Student: How does a nanobody grip a site that mixes charge with grease? The target, a RelE/ParE family toxin of a type II toxin-antitoxin system from Rhodobacterales, presents helices where arginines and acids lie among leucines and isoleucines.

The target is MQVLAHPLLRRDIEGLAEHVHAVSGSADAARRRLREVHDLIEQVIENPSLGTSVGEALPGWRVRHGGRGRRITLVFRHDAEADEIHLALVSFGGEDWANRSPGRTTHFPDR

The starting nanobody is DVQLQASGGGSVQAGGSLRLSCVASQNVSINSYMGWYRQVPGSQRERVALILIGSISYAGSVEGRFTISRDNAKNSIYLQMNNLKPEDSAVYYCRAVARKSYWGQGTQVTVSS

Computed backbone of the complex, before any changes:
């Protein structure tokens, strides 16, 4: 199964780490949260049926929360026919992932 | 299929260093997901270091001592292990995720006190 990341996903992950560092004053806290982001992505790659449907407006798109306090959110889609998983966005805390999701469902790189 | 060949293990005294290498066969994109895992007999495999979507994470126990790196031209990843401790003794496996999860054959690291 091929893993395809939205072009802005790296920016989401970097922004999450920067935000945690800024709020906590702790590089260790930021590193722990980054580890949790990687855990959540790994879980979804291993089992794309995890999480819940985003809704009828975005058919096939799912959301899963993870990390301490479930403050990390991953929005993704499994295209079983193409044997692909598309990773659309990562959010942290109170970020409005639901409003961000429609803008992240296209522009994935070619295989 | 992807073939992963791990090497660079061996025996060192505590405080020593080793550099592990993992070479992937050609024609496989390993750029999005490459990592190192380790296993002690009787325990579950532990993620040690991961390159995922341009970001790098480490197990807390190796933070500051181990460094993962990648050479895309050689289809290779590396693990530089410094200030080794007896607790780091394990079989180390490289992993890549492309069409499926691929694992190297493992390379033994033994750190004596």
């Amino acid at each position: 199964m091929q893993v395809l990341a939205h072009p802005l996903l790296r920016r989401d992950i970097e922004g999450l780490a920067e935000h945690v560092h800024a709020v906590s004053g702790s590089a260790d806290a930021a590193r722990r949260r980054l580890r949790e982001v990687h855990d959540l992505i790994e879980q979804v790659i291993e089992n794309p049926s995890l999480g819940t449907s985003v809704g009828e407006a975005l058919p096939g798109w799912r959301v899963r929360h993870g990390g301490r306090g479930r403050r990390i959110t991953l929005v993704f889609r499994h295209d079983a026919e193409a044997d692909e998983i598309h990773l659309a966005l990562v959010s942290f805390g109170g970020e409005d992932w639901a409003n961000r999701s429609p803008g992240r469902t296209t522009h994935f790189p070619d295989r | 299929d992807v073939q992963l060949q791990a090497s660079g293990g061996g025996s060192v005294q505590a405080g020593g260093s080793l550099r592990l290498s993992c070479v992937a066969s050609q024609n496989v994109s390993i750029n999005s997901y490459m990592g190192w895992y380790r296993q002690v007999p009787g325990s579950q495999r532990e993620r040690v270091a991961l390159i995922l979507i341009g970001s790098i994470s480490y197990a807390g126990s190796v933070e500051g001592r181990f460094t993962i790196s990648r050479d895309n031209a050689k289809n290779s990843i590396y693990l530089q292990m410094n200030n080794l401790k007896p607790e780091d003794s394990a079989v180390y496996y490289c992993r890549a995720v492309a069409r499926k999860s691929y694992w190297g054959q493992g390379t033994q690291v033994t750190v004596s006190s």

Tutor: Charges generally need polar partners, while hydrocarbon needs a snug cover. All structures and binding effects here are predictions, not measurements. Numbering runs sequentially along each chain, without an antibody scheme. Swaps are always in the binder, and the residues they touch are the target's.

Student: In CDR1, Ser32 grazes Val3; in CDR2, Tyr58 hydrogen-bonds to Arg35 through its backbone. Assess whether S32E with Y58G damages binding.

Tutor: It does; predicted binding suffers badly, and no reliable pose emerges. Glycine keeps the backbone groups but may loosen them, though the added charge could also be responsible.

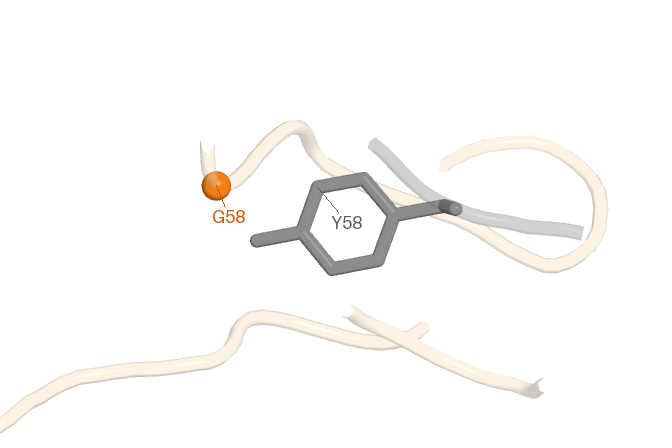
Y58G on the earlier design's pose, with old side chains gray, new ones orange and target residues blue, though none is close enough to appear. Throughout, dashed lines are the polar contacts of just the one model drawn; the discussion ignores those that don't recur across predictions.

Student: Does Y58W with A98L do anything to binding at all? Besides Tyr58, this replaces CDR3's Ala98, which brushes Met1 and Gln2.

Tutor: Yes, it greatly weakens predicted binding, leaving the placement uncertain. Either larger side chain might crowd its surroundings.

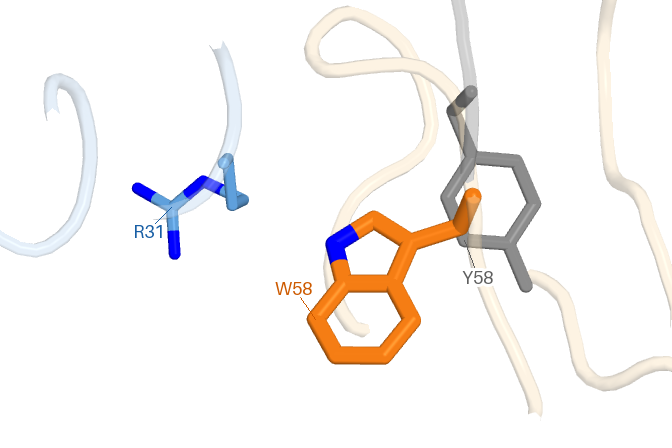
Y58W beside target Arg31.

Student: In CDR2, Leu52 rests against His38 and Ile41, while Ser55 touches Leu34 and hydrogen-bonds to His38. Would L52P with S55L be preferred over the best design so far?

Tutor: No, the starting design is predicted to bind far better. The variant has no dependable pose; proline may distort the loop, or leucine may not fit.

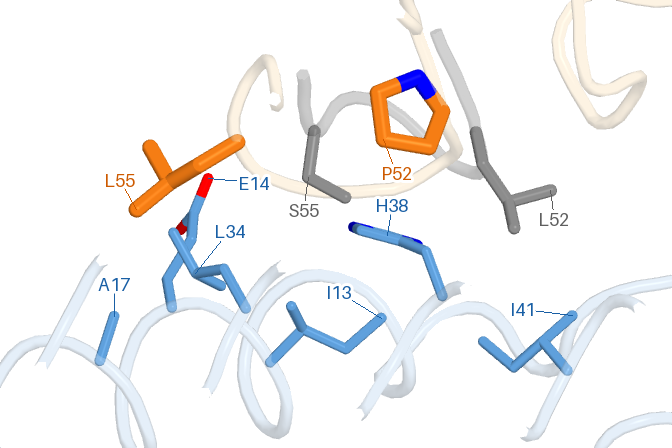
L52P and S55L near target Ile13, Leu34, His38 and Ile41.

Student: CDR3's Arg95 forms salt bridges with Glu42 and Glu46. Assess whether R95E harms binding, alongside Y58L at the Arg35 contact.

Tutor: It does; computed binding falls sharply, with no trustworthy pose. An acid facing two acids suggests repulsion, but losing tyrosine may contribute.

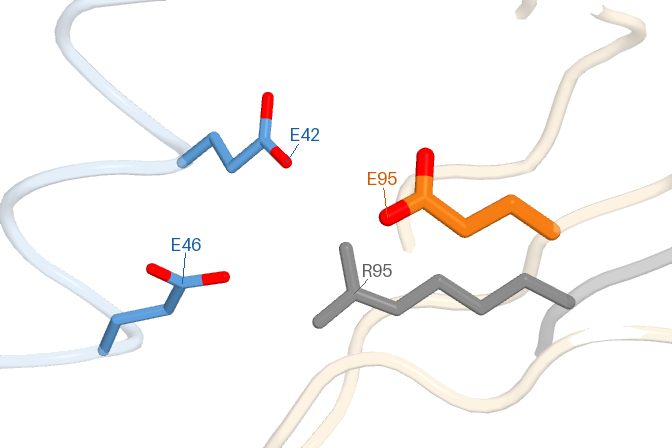
R95E with target Glu42 and Glu46.

Student: Ala98 skims Met1 and Gln2, and Arg99 pairs backbone to backbone with Met1. Does A98T with R99F affect binding?

Tutor: Yes, it weakens predicted binding. Yet Thr98 adds a backbone hydrogen bond with Gln2, and Phe99 keeps the Met1 bond while leaning on both residues. These contacts don't explain the decline.

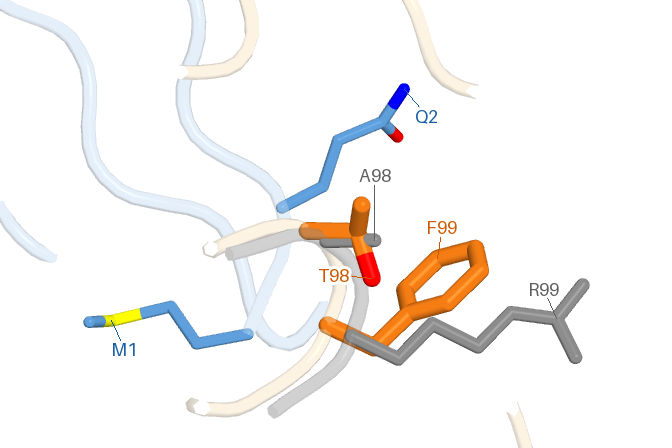
A98T and R99F beside target Met1 and Gln2.

Student: In CDR2, Leu50 lies against His38, and Ile56 only grazes Leu34 and His38. Would L50Y with I56D be preferred?

Tutor: No, the start is expected to bind far better, and the variant cannot be placed reliably. Tyrosine may be too bulky, or aspartate poorly suited beside hydrophobic Leu34.

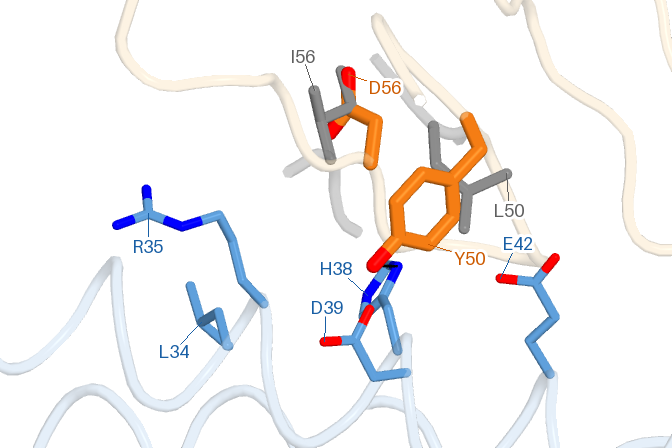
L50Y and I56D near target Leu34, His38 and Glu42.

Student: Ser57 in CDR2 touches Arg35 and hydrogen-bonds to His38. Assess whether S57A hurts, together with L52I at the His38 and Ile41 contact.

Tutor: It does; modelled binding drops steeply, without a convincing pose. Alanine lacks serine's hydroxyl and isoleucine branches closer to the backbone, so either could disturb the fit around His38.

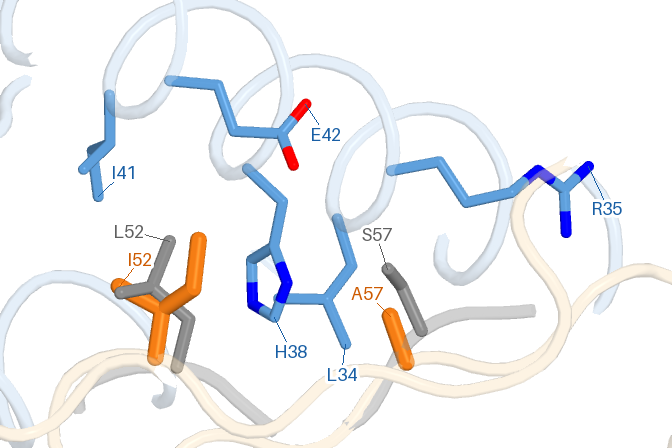
S57A and L52I with target Arg35, His38 and Ile41.

Student: CDR1's Tyr33 covers Glu42 and Ile45 and hydrogen-bonds to that glutamate. Does Y33R, with L50I next to His38, change anything?

Tutor: Yes, predicted binding is much weaker and the pose unresolved. Arginine could complement the acid but may replace the ring's packing poorly; Ile50 is another suspect.

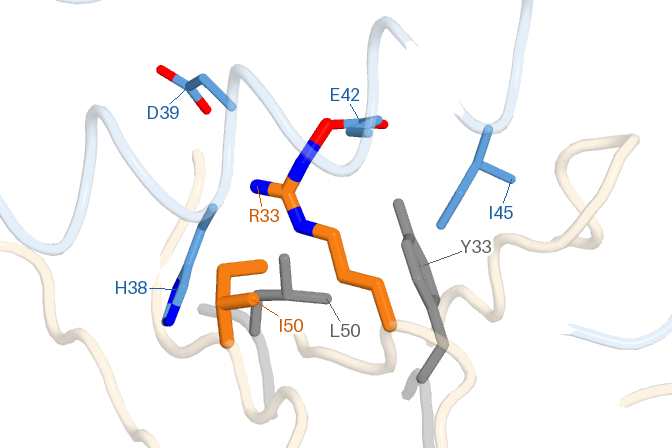
Y33R and L50I near target His38, Glu42 and Ile45.

Student: Would I56V with S57Q be preferred? They replace the light touch on Leu34 and His38, and the serine bonded to His38.

Tutor: No, the start wins by far in the predictions, with no credible pose for the variant. Both Ser57 replacements accompany large losses, hinting that a small hydroxyl suits this spot, though neither comes alone.

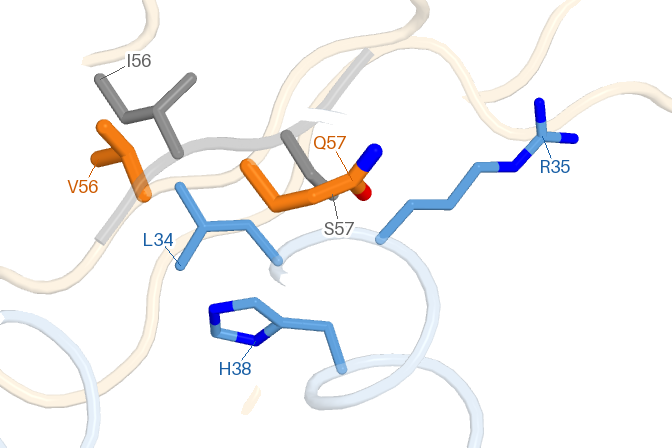
I56V and S57Q with target Leu34, Arg35 and His38.

Student: Assess whether L50F with Y58S damages binding, given Leu50's packing on His38 and Tyr58's backbone bond to Arg35.

Tutor: It does; expected binding suffers heavily, and the placement is unclear. Leu50's shape may matter, or Tyr58's ring may support the loop; paired swaps can't separate these explanations.

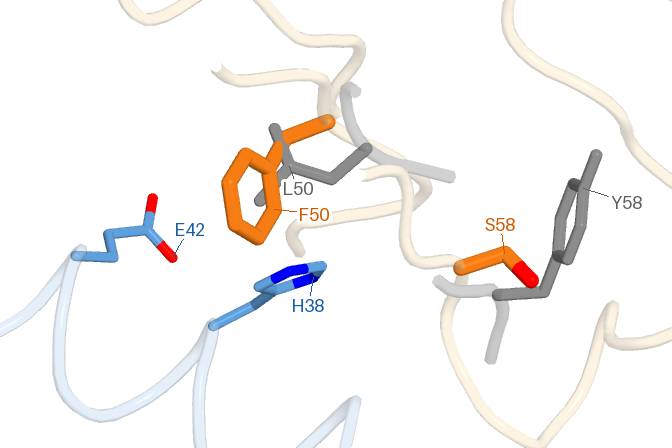
L50F and Y58S with target His38 and Glu42.

Student: CDR2's Gly54 brushes Arg10, and Ser55 meets Leu34 and His38. Does G54E with S55L do anything?

Tutor: Yes, it weakens computed binding greatly, leaving no firm pose. Glutamate near arginine looks attractive, but the loop may need glycine's flexibility, or leucine may again be too large.

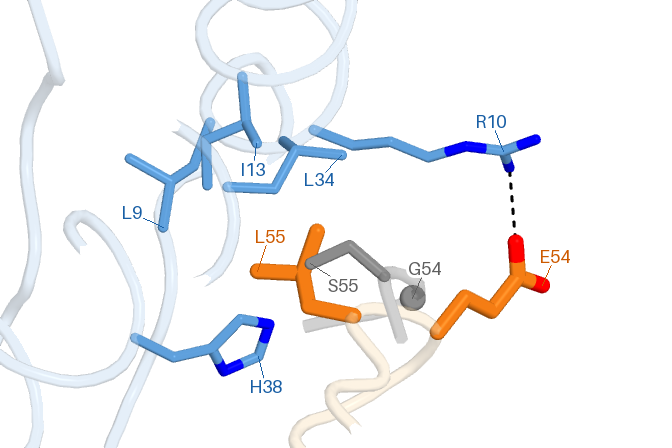
G54E and S55L near target Arg10, Ile13, Leu34 and His38.

Student: Would S55V with R99D be preferred, replacing the serine bonded to His38 and the arginine whose backbone holds Met1?

Tutor: Yes, it is predicted to bind better and becomes the best design so far. Val55 packs against Ile13, Leu34 and His38, with a backbone hydrogen bond to His38, while Asp99 retains the Met1 bond. Binder Leu52 and Gly54 gain backbone bonds to His38 and Arg10 respectively, though binder Ile53 loses touch with Ala5. Compact valine plausibly fills a hydrophobic gap too tight for leucine, but Asp99 may share the credit.

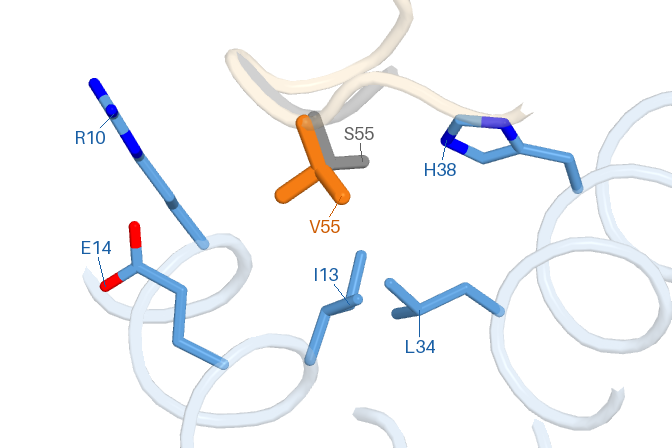
S55V among target Arg10, Ile13, Leu34 and His38.

Student: In that design, CDR1's Ile30 and Ser32 make no lasting target contact. Assess whether adding I30G and S32N damages binding.

Tutor: It doesn't; predicted binding improves, so both carry forward. Neither new residue touches the target steadily, although binder Ile53 regains Ala5. The effect may be indirect, through loop shape.

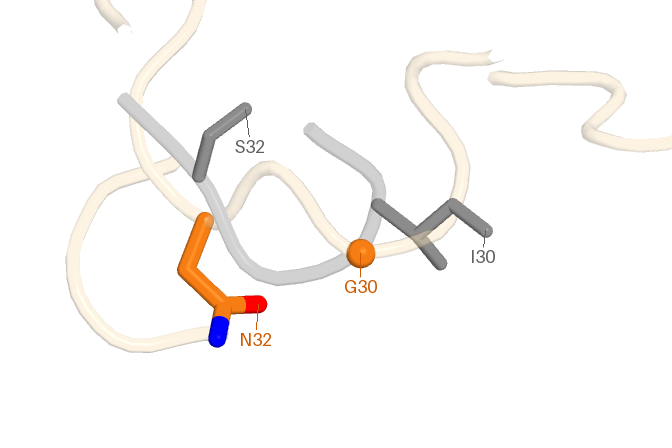
I30G and S32N, with no target residue close enough to draw.

Student: Tyr33 now covers Val3, Glu42 and Ile45 and bonds to Glu42, while Ile56 skims Leu34 and His38. Does Y33F with I56P matter?

Tutor: Yes, modelled binding is far weaker. Phe33 keeps the packing on Glu42 and Ile45 but loses Val3 and the hydrogen bond. Pro56 still barely reaches the target, but binder Leu50 leaves Glu42, Leu52 loses its backbone bond to His38, and Val55 stops packing there. The missing hydroxyl and a proline-strained CDR2 could both contribute.

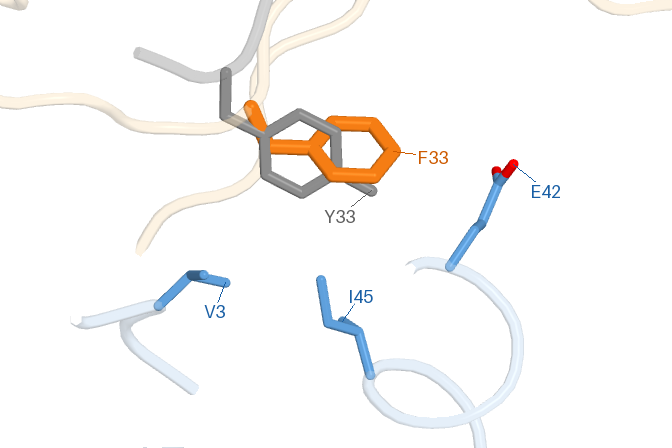
Y33F with target Val3, Glu42 and Ile45.

Student: Leu52 packs against His38 and Ile41, with that backbone bond, while CDR3's Val97 has no steady partner. Would L52I with V97I be preferred?

Tutor: No, the best design so far is predicted to bind better. Ile52 keeps the packing but loses the bond, and Ile97 merely brushes Met1, Val3 and Ile45. Binder Asn32 gains a bond to Val3's backbone, but binder Arg47 loses one to Arg35's, and Leu50 leaves His38 and Glu42. Isoleucine's branching may shift CDR2, consistent with round seven.

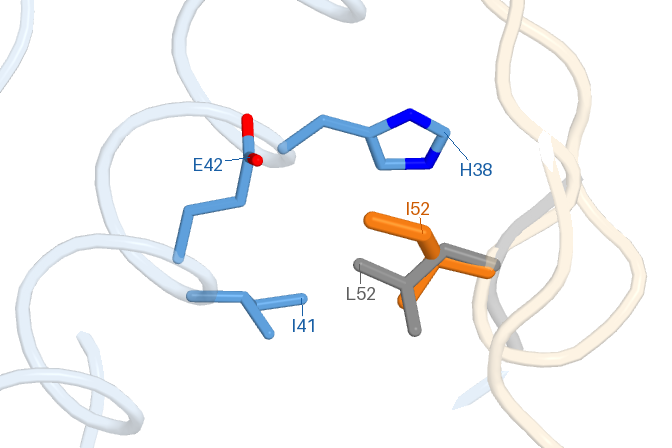
L52I beside target His38, Ile41 and Glu42.

Student: CDR2's Ile53 nestles against Ala5, Leu9, Arg10 and Ile13. Assess whether I53V harms binding, with I56P at the faint Leu34 and His38 contact.

Tutor: It does; predicted binding suffers greatly. Shorter Val53 misses Ile13, and Pro56 stays peripheral. Binder Asn32 and Ala98 gain bonds to the backbones of Val3 and Gln2, but Arg47 loses its bond to Arg35. Both Pro56 variants also lose Leu50's contact with Glu42 and Leu52's bond to His38, suggesting that proline disturbs the loop.

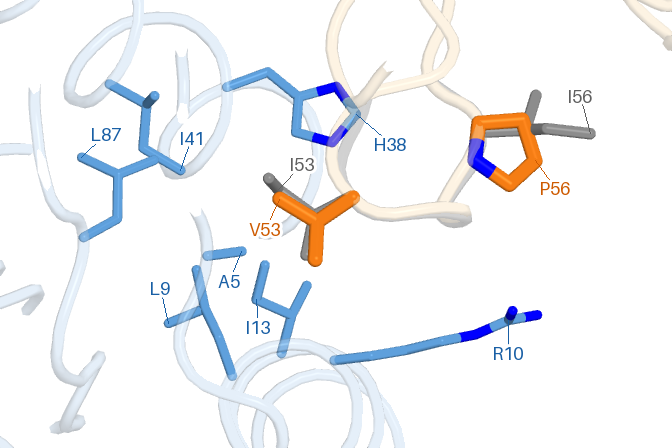
I53V and I56P near target Ala5, Leu9, Arg10, Ile13 and His38.

Student: Which design is best overall?

Tutor: The one carrying I30G, S32N, S55V and R99D. It is predicted to bind far better than the start, with a confidently modelled interface.

Its sequence is DVQLQASGGGSVQAGGSLRLSCVASQNVSGNNYMGWYRQVPGSQRERVALILIGVISYAGSVEGRFTISRDNAKNSIYLQMNNLKPEDSAVYYCRAVADKSYWGQGTQVTVSS

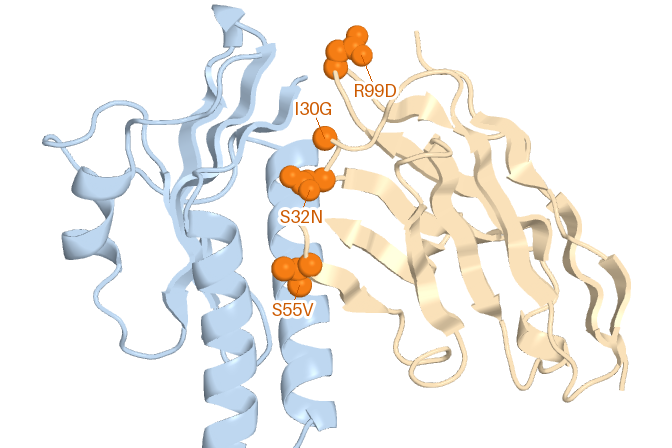
The final complex, with the target pale blue, the binder pale orange and the changed side chains as orange spheres.

Student: So what does this target want?

Tutor: The predictions favor a closely fitted CDR2. Binder Leu50, Leu52, Val55 and small, polar Ser57 surround target His38, while Ile53 and Val55 cover the hydrophobic patch around target Ile13. Binder Gly54, Tyr58 and Asp99 make backbone bonds to target Arg10, Arg35 and Met1 respectively.

They also favor complementary polar groups. Target Glu42 takes hydrogen bonds from binder Tyr33 and framework Tyr37, plus salt bridges from Arg95 and framework Arg47, which also reaches target Asp39. The binder's framework Glu63 pairs with target Arg31 and Arg35.

They disfavor proline at binder positions 52 and 56, larger residues at 50, 54 and 55, an acid at 95, and replacing Tyr33, Leu52, Ser57 or Tyr58. Since every swap comes paired, each single-position lesson remains an inference.